# Recognition of a KTSC domain by an antibody Fv: a case study

The most distinctive feature of this site was an aspartate at the end of a helix, followed directly by a tyrosine and an arginine. An acid, an aromatic ring and a base thus sat side by side, next to strands that offered more tyrosines and glutamates. The target was the KTSC domain-containing protein from Alteribacter, and the binder was an antibody Fv with a heavy and a light chain. Structures and binding outcomes alike were computed by models; nothing here was measured.

Target sequence: MEMEFVQINDQQVKSLAYDDMNQQLHVRYQNGEYLVYYGVKKADYVALQGTADTAGFIDSKIALDYRSERMN

Starting binder, heavy and light chains: VH: EVQLVESGGALVQPGRSLRLSCAASGFTFSSYRMHWVRQAPGKGLEWVSGILRSGDSTGYADSVKGRFTISRDNAKNSLYLQVNSLRAEDTALYYCVKDSFVKLSSYEYSYYIDYWGQGTLVTVSS VL: DIVMTQFPLSLPVTPGEPASISCRSSQSLGYGSSGRNLDWYLQKPGQSPQLLIYLGSNRYSGVPDRFSGSGSGTDFTLKISRVEAEDVGVYYCMQHLRLPTFGQGTRLEIK

This is the structural model for those sequences.
Amino acid sequence: MEMEFVQINDQQVKSLAYDDMNQQLHVRYQNGEYLVYYGVKKADYVALQGTADTAGFIDSKIALDYRSERMN
Amino acid sequence: EVQLVESGGALVQPGRSLRLSCAASGFTFSSYRMHWVRQAPGKGLEWVSGILRSGDSTGYADSVKGRFTISRDNAKNSLYLQVNSLRAEDTALYYCVKDSFVKLSSYEYSYYIDYWGQGTLVTVSS
Amino acid sequence: DIVMTQFPLSLPVTPGEPASISCRSSQSLGYGSSGRNLDWYLQKPGQSPQLLIYLGSNRYSGVPDRFSGSGSGTDFTLKISRVEAEDVGVYYCMQHLRLPTFGQGTRLEIK
């Protein structure tokens, strides 16, 4: 699957991609971990894009609401 | 002590509706995802529906999609399942279940069901 | 949906003997995972199911150490090193990678 990752200015999150058709949030972390979160609502992705603390939003909202899979 | 107490099961005719309830205690209800699992008499377990912590996202098994609606009221520590257009094959003991999570790595979490209620019986018969 | 298939469906065991129950998923339950998305439950006669093993191999609190889980990918095993009378019931595997689905159950009985 080819998706456009958006680079993030964050100490922990390197880049994000959102697959709107499948409601999948792809997160690449600076430490090399790559996670996919499933069933992520578009509204939560929009809120994530607007936050000043990308990693904090993921850890406090996305990770606790949505199941995930580590791809690597 | 975690407790999950279901209610609202009854004997009803096909096509009728029921509202199942689950009263939760012994944990911070709003911090955990919740599910309904059912078991037809003498049969195995079937996951029915799940709901995220805030209640704003839900999932359903294909067999109940469009007929059942899961909801929660975090202020009342309560989980609900509205079961509409009931069919004979919906006859089952309906369990309220809680999941939990564990951190597997710096960023990865995983989830598992750790507590089950006693169930509430729905019987759909002519 | 991910289909979970258990073997055997019926398992008569002599007390004190070991028992083994297999569970196979229709697709892998996680990249590089050692069964991280597979749990095991026991339903004793007349009771609600109870968690035995979570995430492939972790014993839940209060579960005797004669129970162990192993496997990865699509193939998973629950082992009981020495069956006791209290172990009678139906054992279910469940995947939690996607929408949860259960195996059809393995009925363990004393013969």
């Amino acid at each position: 699957m080819e998706m456009e990752f958006v680079q993030i200015n964050d100490q922990q999150v390197k880049s994000l991609a959102y697959d709107d058709m499948n409601q999948q949030l792809h997160v690449r972390y600076q430490n090399g971990e790559y996670l996919v979160y499933y069933g992520v609502k578009k509204a939560d992705y929009v809120a994530l894009q607007g936050t000043a603390d990308t990693a904090g939003f993921i850890d406090s909202k996305i990770a606790l609401d949505y199941r995930s899979e580590r791809m690597n | 002590e975690v407790q999950l107490v279901e209610s609202g099961g009854a004997l009803v005719q096909p096509g009728r509706s029921l509202r199942l309830s689950c009263a939760a205690s012994g944990f911070t209800f709003s911090s955990y995802r919740m599910h309904w699992v059912r078991q037809a008499p003498g049969k195995g377990l079937e996951w029915v529906s799940g709901i995220l912590r805030s209640g704003d996202s839900t999932g359903y098994a294909d067999s109940v999609k469009g007929r059942f609606t899961i909801s929660r009221d975090n202020a009342k520590n309560s989980l609900y399942l509205q079961v509409n257009s009931l069919r004979a094959e919906d006859t089952a003991l309906y369990y309220c279940v809680k999941d939990s999570f564990v951190k597997l790595s710096s960023y990865e979490y995983s989830y598992y069901i750790d507590y089950w209620g006693q169930g509430t019986l729905v019987t759909v018969s002519s | 949906d991910i289909v979970m298939t258990q073997f055997p469906l019926s398992l008569p065991v002599t007390p004190g003997e070991p028992a083994s129950i297999s569970c196979r998923s229709s697709q892998s339950l996680g990249y590089g995972s050692s069964g991280r998305n597979l749990d095991w439950y026991l339903q004793k006669p007349g009771q609600s199911p109870q968690l035995l093993i979570y995430l492939g191999s972790n014993r839940y609190s209060g579960v005797p150490d004669r129970f162990s889980g192993s496997g990865s990918g699509t193939d998973f095993t629950l082992k009981i090193s020495r069956v006791e009378a209290e172990d009678v019931g139906v054992y279910y595997c469940m995947q939690h990678l996607r929408l949860p689905t259960f195996g059809q159950g393995t009925r363990l009985e004393i013969k």

Numbering is sequential along each chain as shown. In the starting model, heavy Arg53 formed a salt bridge with target Asp65, the aspartate described above. Heavy Tyr107 lay among target Gln12, Tyr29, Asn31 and Glu33, while light Arg98 paired with target Glu69. Each mutant below was compared with the incumbent, the best design up to that point.

## Heavy p.Tyr107Leu

A quick pass on heavy p.Tyr107Leu suggested that the edit would hurt binding, so the starting design remained the incumbent. Tyr107, in CDR-H3, had hydrogen-bonded to target Gln12 and packed against Gln12, Tyr29, Asn31 and Glu33. Leu107 could not be placed reliably. Leucine is greasy but has neither a ring nor a hydroxyl, and that loss probably mattered among such polar and aromatic neighbours.

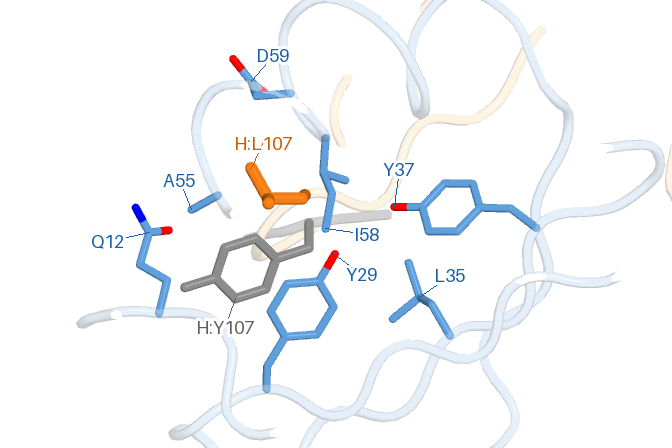
Heavy p.Tyr107Leu, with the old side chain in gray, the new one in orange and target residues including Gln12, Tyr29 and Asp59 in blue. Here and below, any dashes link polar atoms that lie close in one sampled model; the description keeps to bonds found in a majority of the models.

## Heavy p.Ser106Asn with light p.Leu97Phe

Carrying heavy p.Ser106Asn and light p.Leu97Phe, the binder was predicted to be impaired in binding relative to the incumbent, which stayed in place. Ser106, in CDR-H3, had used its backbone to hydrogen-bond target Glu33; Leu97, in CDR-L3, had done the same with target Arg67. Neither replacement settled into a dependable position. The larger side chains may have disturbed these backbone contacts, but the pair cannot show which edit did the harm.

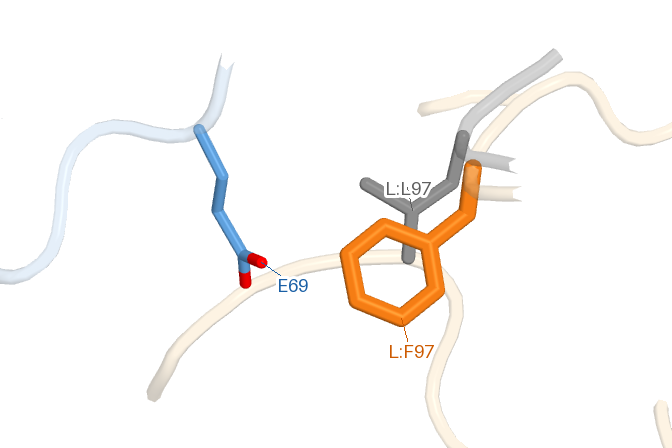
Light p.Leu97Phe, with the mutant laid onto the earlier design's pose and target Glu69 drawn.

## Heavy p.Arg33Asn with heavy p.Tyr111His

For the variant with heavy p.Arg33Asn and heavy p.Tyr111His, predicted target affinity versus the incumbent was higher, and this mutant became the new incumbent. Arg33, in CDR-H1, had only grazed the target around Asp65 and Arg67, whereas the Asn33 side chain hydrogen-bonded to the backbone of Asp65. In CDR-H3, His111 kept the side-chain hydrogen bond to the backbone of target Ala63 and added packing on Leu64 and Arg67. Backbone hydrogen bonds from heavy Ser106 and light Leu97 disappeared, so the gain was not a simple sum of contacts. Compact polar groups plausibly suited this patch, though the two edits were not separated.

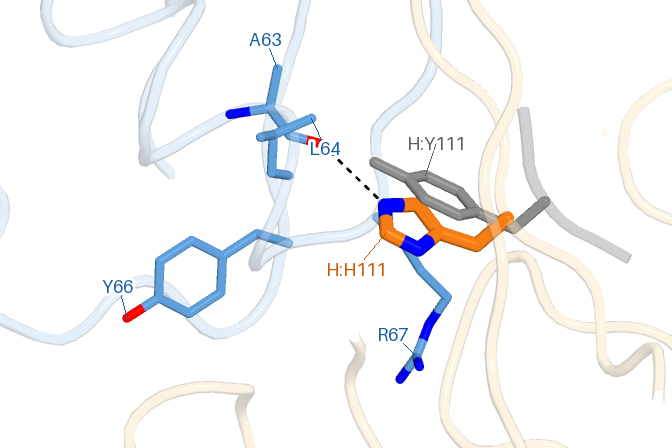
Heavy p.Tyr111His beside target Ala63, Leu64, Tyr66 and Arg67.

## Heavy p.Ser105Gly with heavy p.His111Pro

With heavy p.Ser105Gly and heavy p.His111Pro in place, predicted binding fell, and the incumbent was kept. Both positions lie in CDR-H3. Ser105 had made only slight contact with target Glu33, but His111 had hydrogen-bonded to the backbone of Ala63 and packed on Leu64 and Arg67. Neither new residue was modelled with confidence. Proline's side chain cannot hydrogen-bond, which may account for part of the loss; the glycine edit could also have contributed.

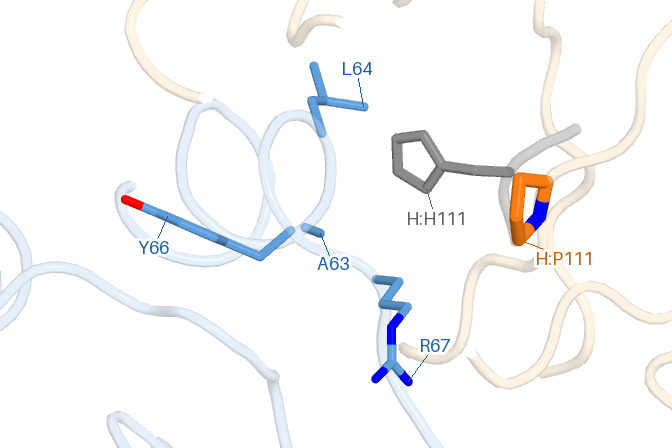
Heavy p.His111Pro, with target Ala63, Leu64, Tyr66 and Arg67 drawn.

## Heavy p.Arg53Lys

A quick pass on heavy p.Arg53Lys pointed to a large predicted loss of binding, and the incumbent stood. Arg53, in CDR-H2, had packed on target Leu64 and formed a salt bridge with Asp65. Lysine preserves the positive charge, yet Lys53 found no trustworthy placement. Charge alone therefore seemed insufficient; arginine's broader, flatter charged group was probably part of the fit.

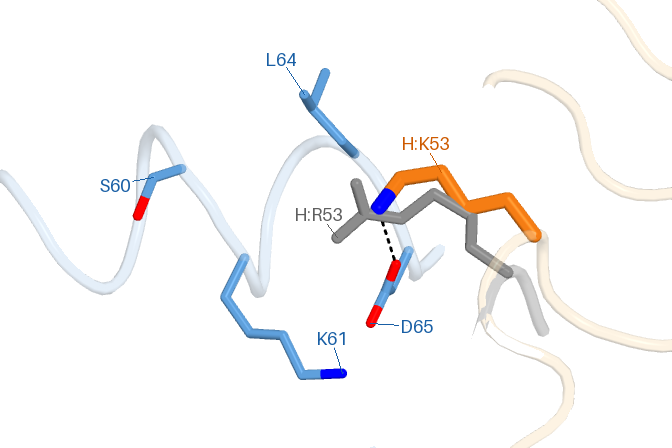
Heavy p.Arg53Lys near target Ser60, Lys61, Leu64 and Asp65.

## Heavy p.Tyr107Ser with heavy p.His111Asp

Carrying heavy p.Tyr107Ser and heavy p.His111Asp, the binder was predicted to be severely impaired relative to the incumbent, which was retained. In CDR-H3, Tyr107 had hydrogen-bonded to target Gln12 and packed on Gln12, Tyr29 and Glu33, while His111 had contacted Ala63, Leu64 and Arg67. The model gave no secure position for either substitute. Serine retains a hydroxyl but loses the ring, a likely cost at position 107. The share due to Asp111 remained unknown.

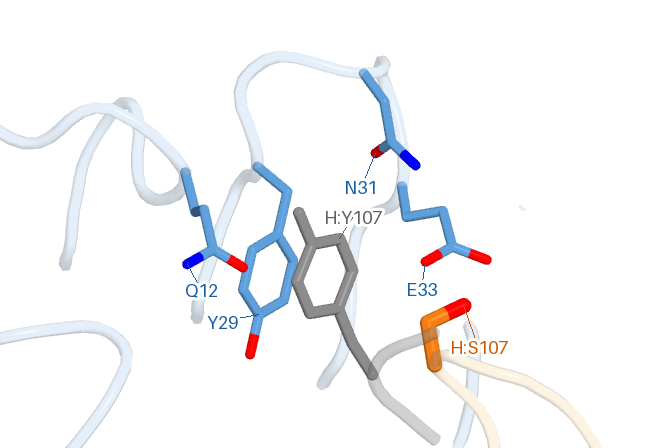
Heavy p.Tyr107Ser, with the mutant laid onto the earlier design's pose and target Gln12, Tyr29, Asn31 and Glu33 drawn.

## Heavy p.Asn33Arg with light p.Tyr60Phe

For the variant with heavy p.Asn33Arg and light p.Tyr60Phe, predicted target affinity versus the incumbent was lower, so neither edit was carried forward. Arg33, in CDR-H1, kept the side-chain hydrogen bond to the backbone of target Asp65 and also packed on that residue. Position 60, in CDR-L2, had no steady target contact before or after. Hydrogen bonds even appeared elsewhere, from heavy Tyr107, heavy Glu108 and light Leu97. The contacts did not explain the decline, and the pairing left its source open.

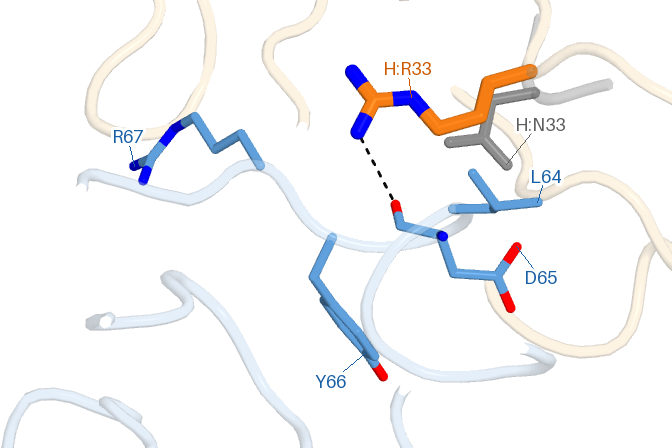
Heavy p.Asn33Arg alongside target Leu64, Asp65, Tyr66 and Arg67.

## Heavy p.Leu52Phe

With heavy p.Leu52Phe in place, predicted binding stayed level, and the incumbent was not replaced. Leu52, in CDR-H2, had packed on target Asp65 and Tyr66, and Phe52 did the same. Heavy Tyr107 also regained packing on target Asn31. Both side chains are nonpolar, which probably explains why the site tolerated either one.

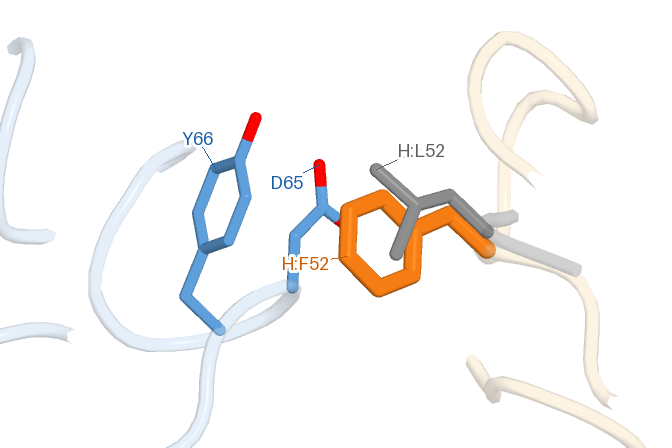
Heavy p.Leu52Phe against target Asp65 and Tyr66.

## Heavy p.Asn33Tyr with heavy p.Arg53Tyr

A quick pass on heavy p.Asn33Tyr and heavy p.Arg53Tyr indicated a large predicted drop in binding, leaving the incumbent unchanged. Asn33, in CDR-H1, had hydrogen-bonded to the backbone of target Asp65; Arg53, in CDR-H2, had packed on Leu64 and paired with Asp65's charge. Both tyrosines lacked a dependable modelled position. Tyrosine cannot supply the positive charge lost at position 53, a probable contributor, although the effect of Tyr33 was not isolated.

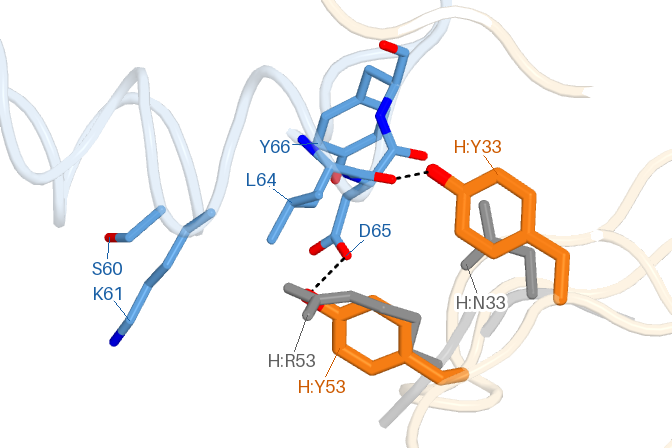
Heavy p.Asn33Tyr and heavy p.Arg53Tyr, with target Ser60, Lys61, Leu64, Asp65 and Tyr66 drawn.

## Heavy p.Arg53Phe

Carrying heavy p.Arg53Phe, the binder was predicted to be greatly impaired in binding relative to the incumbent, which remained. This single edit in CDR-H2 removed the residue that had packed on target Leu64 and formed the salt bridge with Asp65. Phe53 was not confidently located. An uncharged ring might still pack on a leucine, but it cannot answer an aspartate's charge, the likeliest reason for the fall.

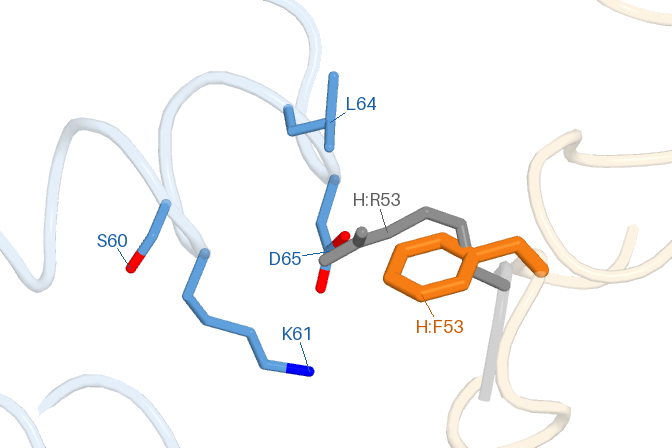
Heavy p.Arg53Phe near target Ser60, Lys61, Leu64 and Asp65.

## Heavy p.Asp56Tyr with light p.Pro100Ala

For the variant with heavy p.Asp56Tyr and light p.Pro100Ala, predicted target affinity versus the incumbent was much lower, and the incumbent was kept. Asp56, in CDR-H2, had sat near target Asp44, an unfavourable meeting of like charges. Pro100, in CDR-L3, had touched nothing steadily. Neither new side chain had a reliable placement. Removing a like-charge clash might have been expected to help, so the recorded contacts left this result unexplained, as did the pairing of the edits.

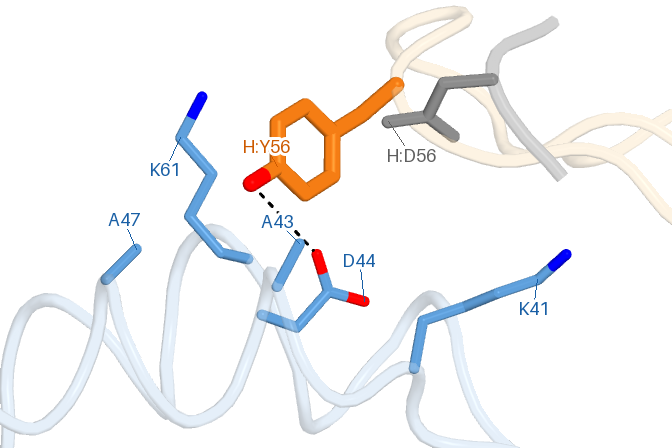
Heavy p.Asp56Tyr, with target residues including Lys41, Asp44 and Lys61 drawn.

## Heavy p.Leu52Phe with light p.Ser34Leu

With heavy p.Leu52Phe and light p.Ser34Leu in place, predicted binding rose, and both edits entered the new incumbent. Phe52 again packed on target Asp65 and Tyr66 as Leu52 had, and heavy Tyr107 again packed on Asn31. Since Phe52 alone had been predicted neutral in the same background, the gain appeared to need Leu34, either by itself or in combination. Position 34, in CDR-L1, had no steady target contact before or after, so any benefit was presumably indirect.

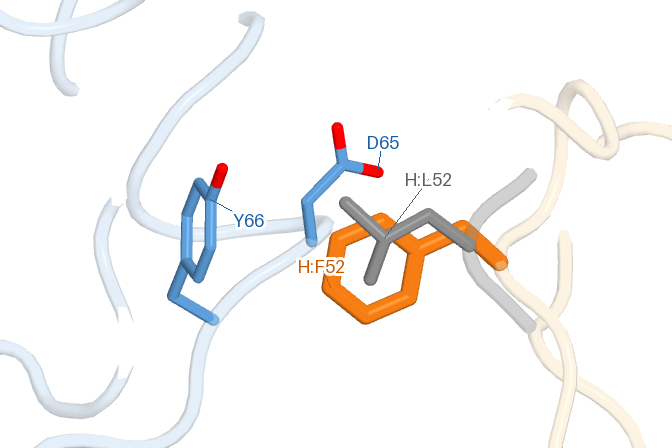
Heavy p.Leu52Phe, from the paired mutant, against target Asp65 and Tyr66.

## Light p.Leu97Val

A quick pass on light p.Leu97Val suggested that the edit would help binding, and it was carried into a new incumbent. Leu97, in CDR-L3, had packed on target Tyr38, and Val97 kept that contact. Elsewhere, heavy His111 gained packing on target Tyr66. Valine is smaller than leucine but equally nonpolar, so a more compact side chain may have fitted better here.

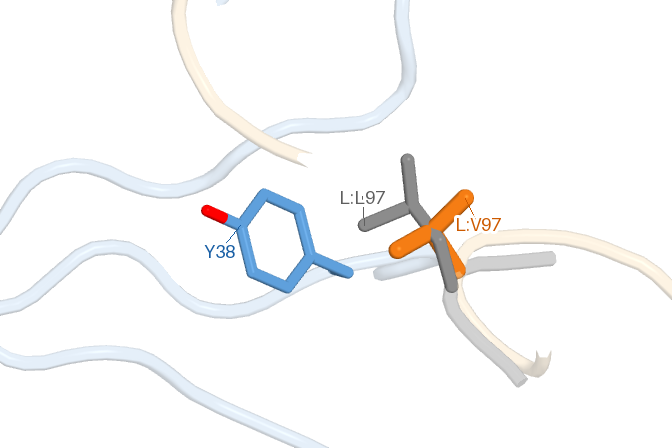
Light p.Leu97Val beside target Tyr38, with the old binder laid onto the new pose.

## Light p.Gly35His

Carrying light p.Gly35His, the binder was predicted to be impaired in binding relative to the incumbent, which stayed as it was. Gly35, in CDR-L1, had merely brushed target Glu69, and His35 made no steady contact. The losses lay nearby and across the interface: light Tyr31 no longer packed on target His26 and Val36, nor heavy His111 on Tyr66. Heavy Asp56 gained a backbone hydrogen bond to Lys41. Adding a bulky side chain where there had been none probably disturbed the loop.

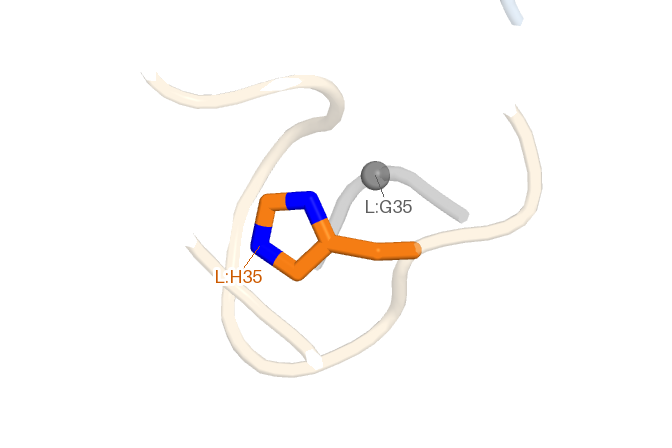
Light p.Gly35His, with the old binder laid onto the new pose and no target residue close enough to be drawn.

## Light p.Asn37Met

For the variant light p.Asn37Met, predicted target affinity versus the incumbent was higher, and the mutant became the new incumbent. Asn37, in CDR-L1, had packed on target Tyr38 and hydrogen-bonded to Glu69. Met37 gave up the hydrogen bond but packed on Tyr38, Arg67 and Glu69. The longer, nonpolar side chain probably repaid the lost polar contact by covering more of the surface.

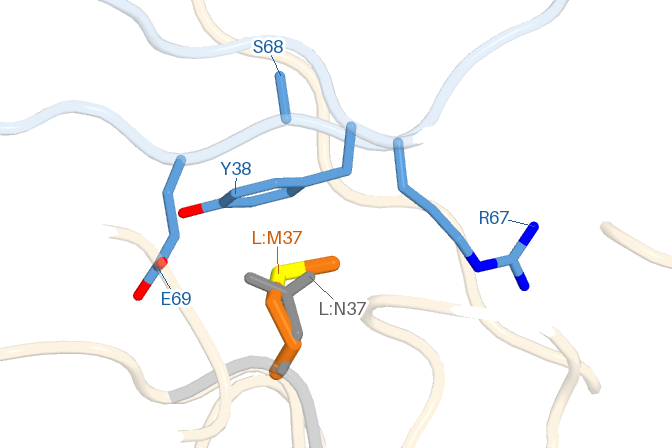
Light p.Asn37Met among target Tyr38, Arg67, Ser68 and Glu69.

## Heavy p.Asp99His

With heavy p.Asp99His in place, predicted binding fell, and the incumbent held. Asp99, in CDR-H3, had formed a salt bridge with target Arg67, whereas His99 scarcely reached it. Light Asp39 picked up a salt bridge with the same arginine, and heavy Ser57 packed on target Lys41, but these gains did not make up the predicted deficit. The loss of a negative charge facing a positive one was the likely cause.

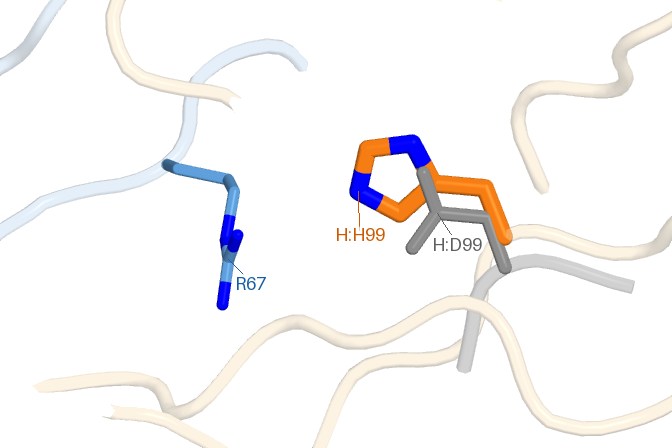
Heavy p.Asp99His facing target Arg67.

## Heavy p.Arg53Met with heavy p.Ser106Tyr

A quick pass on heavy p.Arg53Met and heavy p.Ser106Tyr pointed to a large predicted loss of binding, so the incumbent remained. Arg53, in CDR-H2, had hydrogen-bonded through its side chain to the backbone of target Ser60, packed on Leu64 and formed the salt bridge with Asp65. Ser106, in CDR-H3, had made a backbone hydrogen bond to Glu33. Neither replacement was placed securely. Methionine is long but uncharged, which probably mattered beside Asp65; the contribution of Tyr106 stayed unresolved.

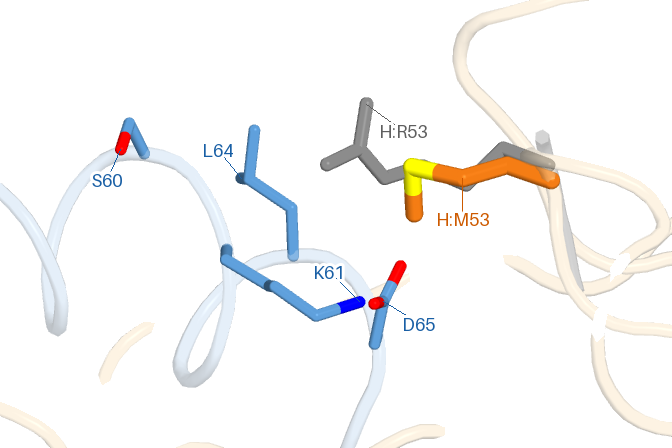
Heavy p.Arg53Met, with the mutant laid onto the earlier design's pose and target Ser60, Lys61, Leu64 and Asp65 drawn.

## Light p.Gly30Thr

Carrying light p.Gly30Thr, the binder was predicted to be impaired in binding relative to the incumbent, which was kept. Gly30, in CDR-L1, had lightly touched target Tyr38 and Glu69; Thr30 made no steady contact. Its neighbour, light Tyr31, lost packing on target Val36 and Met71 and a backbone hydrogen bond to Tyr38. The added side chain may have displaced that tyrosine.

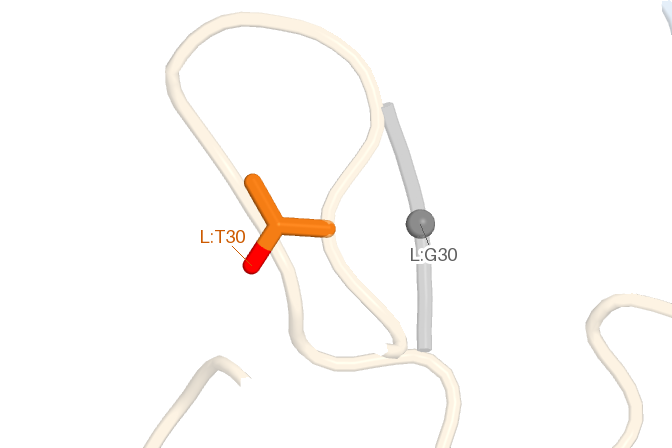
Light p.Gly30Thr, with the old binder laid onto the new pose and no target residue close enough to be drawn.

## The resulting design

The best design overall was the light p.Asn37Met mutant. It carried heavy Asn33, Phe52 and His111 together with light Leu34, Met37 and Val97, and its predicted binding was far better than that of the start.

Final binder, heavy and light chains: VH: EVQLVESGGALVQPGRSLRLSCAASGFTFSSYNMHWVRQAPGKGLEWVSGIFRSGDSTGYADSVKGRFTISRDNAKNSLYLQVNSLRAEDTALYYCVKDSFVKLSSYEYSHYIDYWGQGTLVTVSS VL: DIVMTQFPLSLPVTPGEPASISCRSSQSLGYGSLGRMLDWYLQKPGQSPQLLIYLGSNRYSGVPDRFSGSGSGTDFTLKISRVEAEDVGVYYCMQHVRLPTFGQGTRLEIK

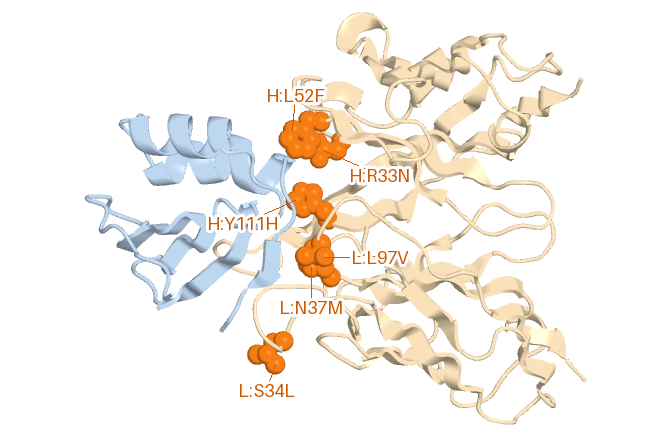
The whole final complex, with the target in pale blue, the binder in pale orange and the side chains that differ from the start as orange spheres.

## What this target wants from a binder

The predictions most strongly favored arginine at heavy 53, opposite target Asp65 and Leu64. Lysine and phenylalanine, each tried alone, brought large predicted losses, so neither charge nor bulk sufficed by itself. Tyrosine and methionine fared as badly, though in pairs. Heavy Asp99 was the matching acid for target Arg67, and histidine was a poor substitute.

At heavy 107, the predictions favored tyrosine, which combines a ring with a polar group amid Gln12, Tyr29, Asn31 and Glu33. Leucine alone was worse; serine was tested only beside another edit. Heavy 52 needed a nonpolar side chain on Asp65 and Tyr66, with leucine and phenylalanine about equal. Asparagine at heavy 33 and histidine at heavy 111 arrived together, and later replacements were also paired, so their separate merits remained uncertain. The same caution applied to heavy Asp56, Ser105 and Ser106.

On the light chain, the surface around target Tyr38 favored nonpolar side chains: compact valine at 97 and longer methionine at 37. Leucine at 34 appeared useful without touching the target. Glycines 30 and 35 were best left alone, since a side chain at either position cost contacts made by Tyr31. Above all, the predictions favored avoiding the loss of a charge that faces an opposite charge on the target, and avoiding added bulk in the tight light-chain loop.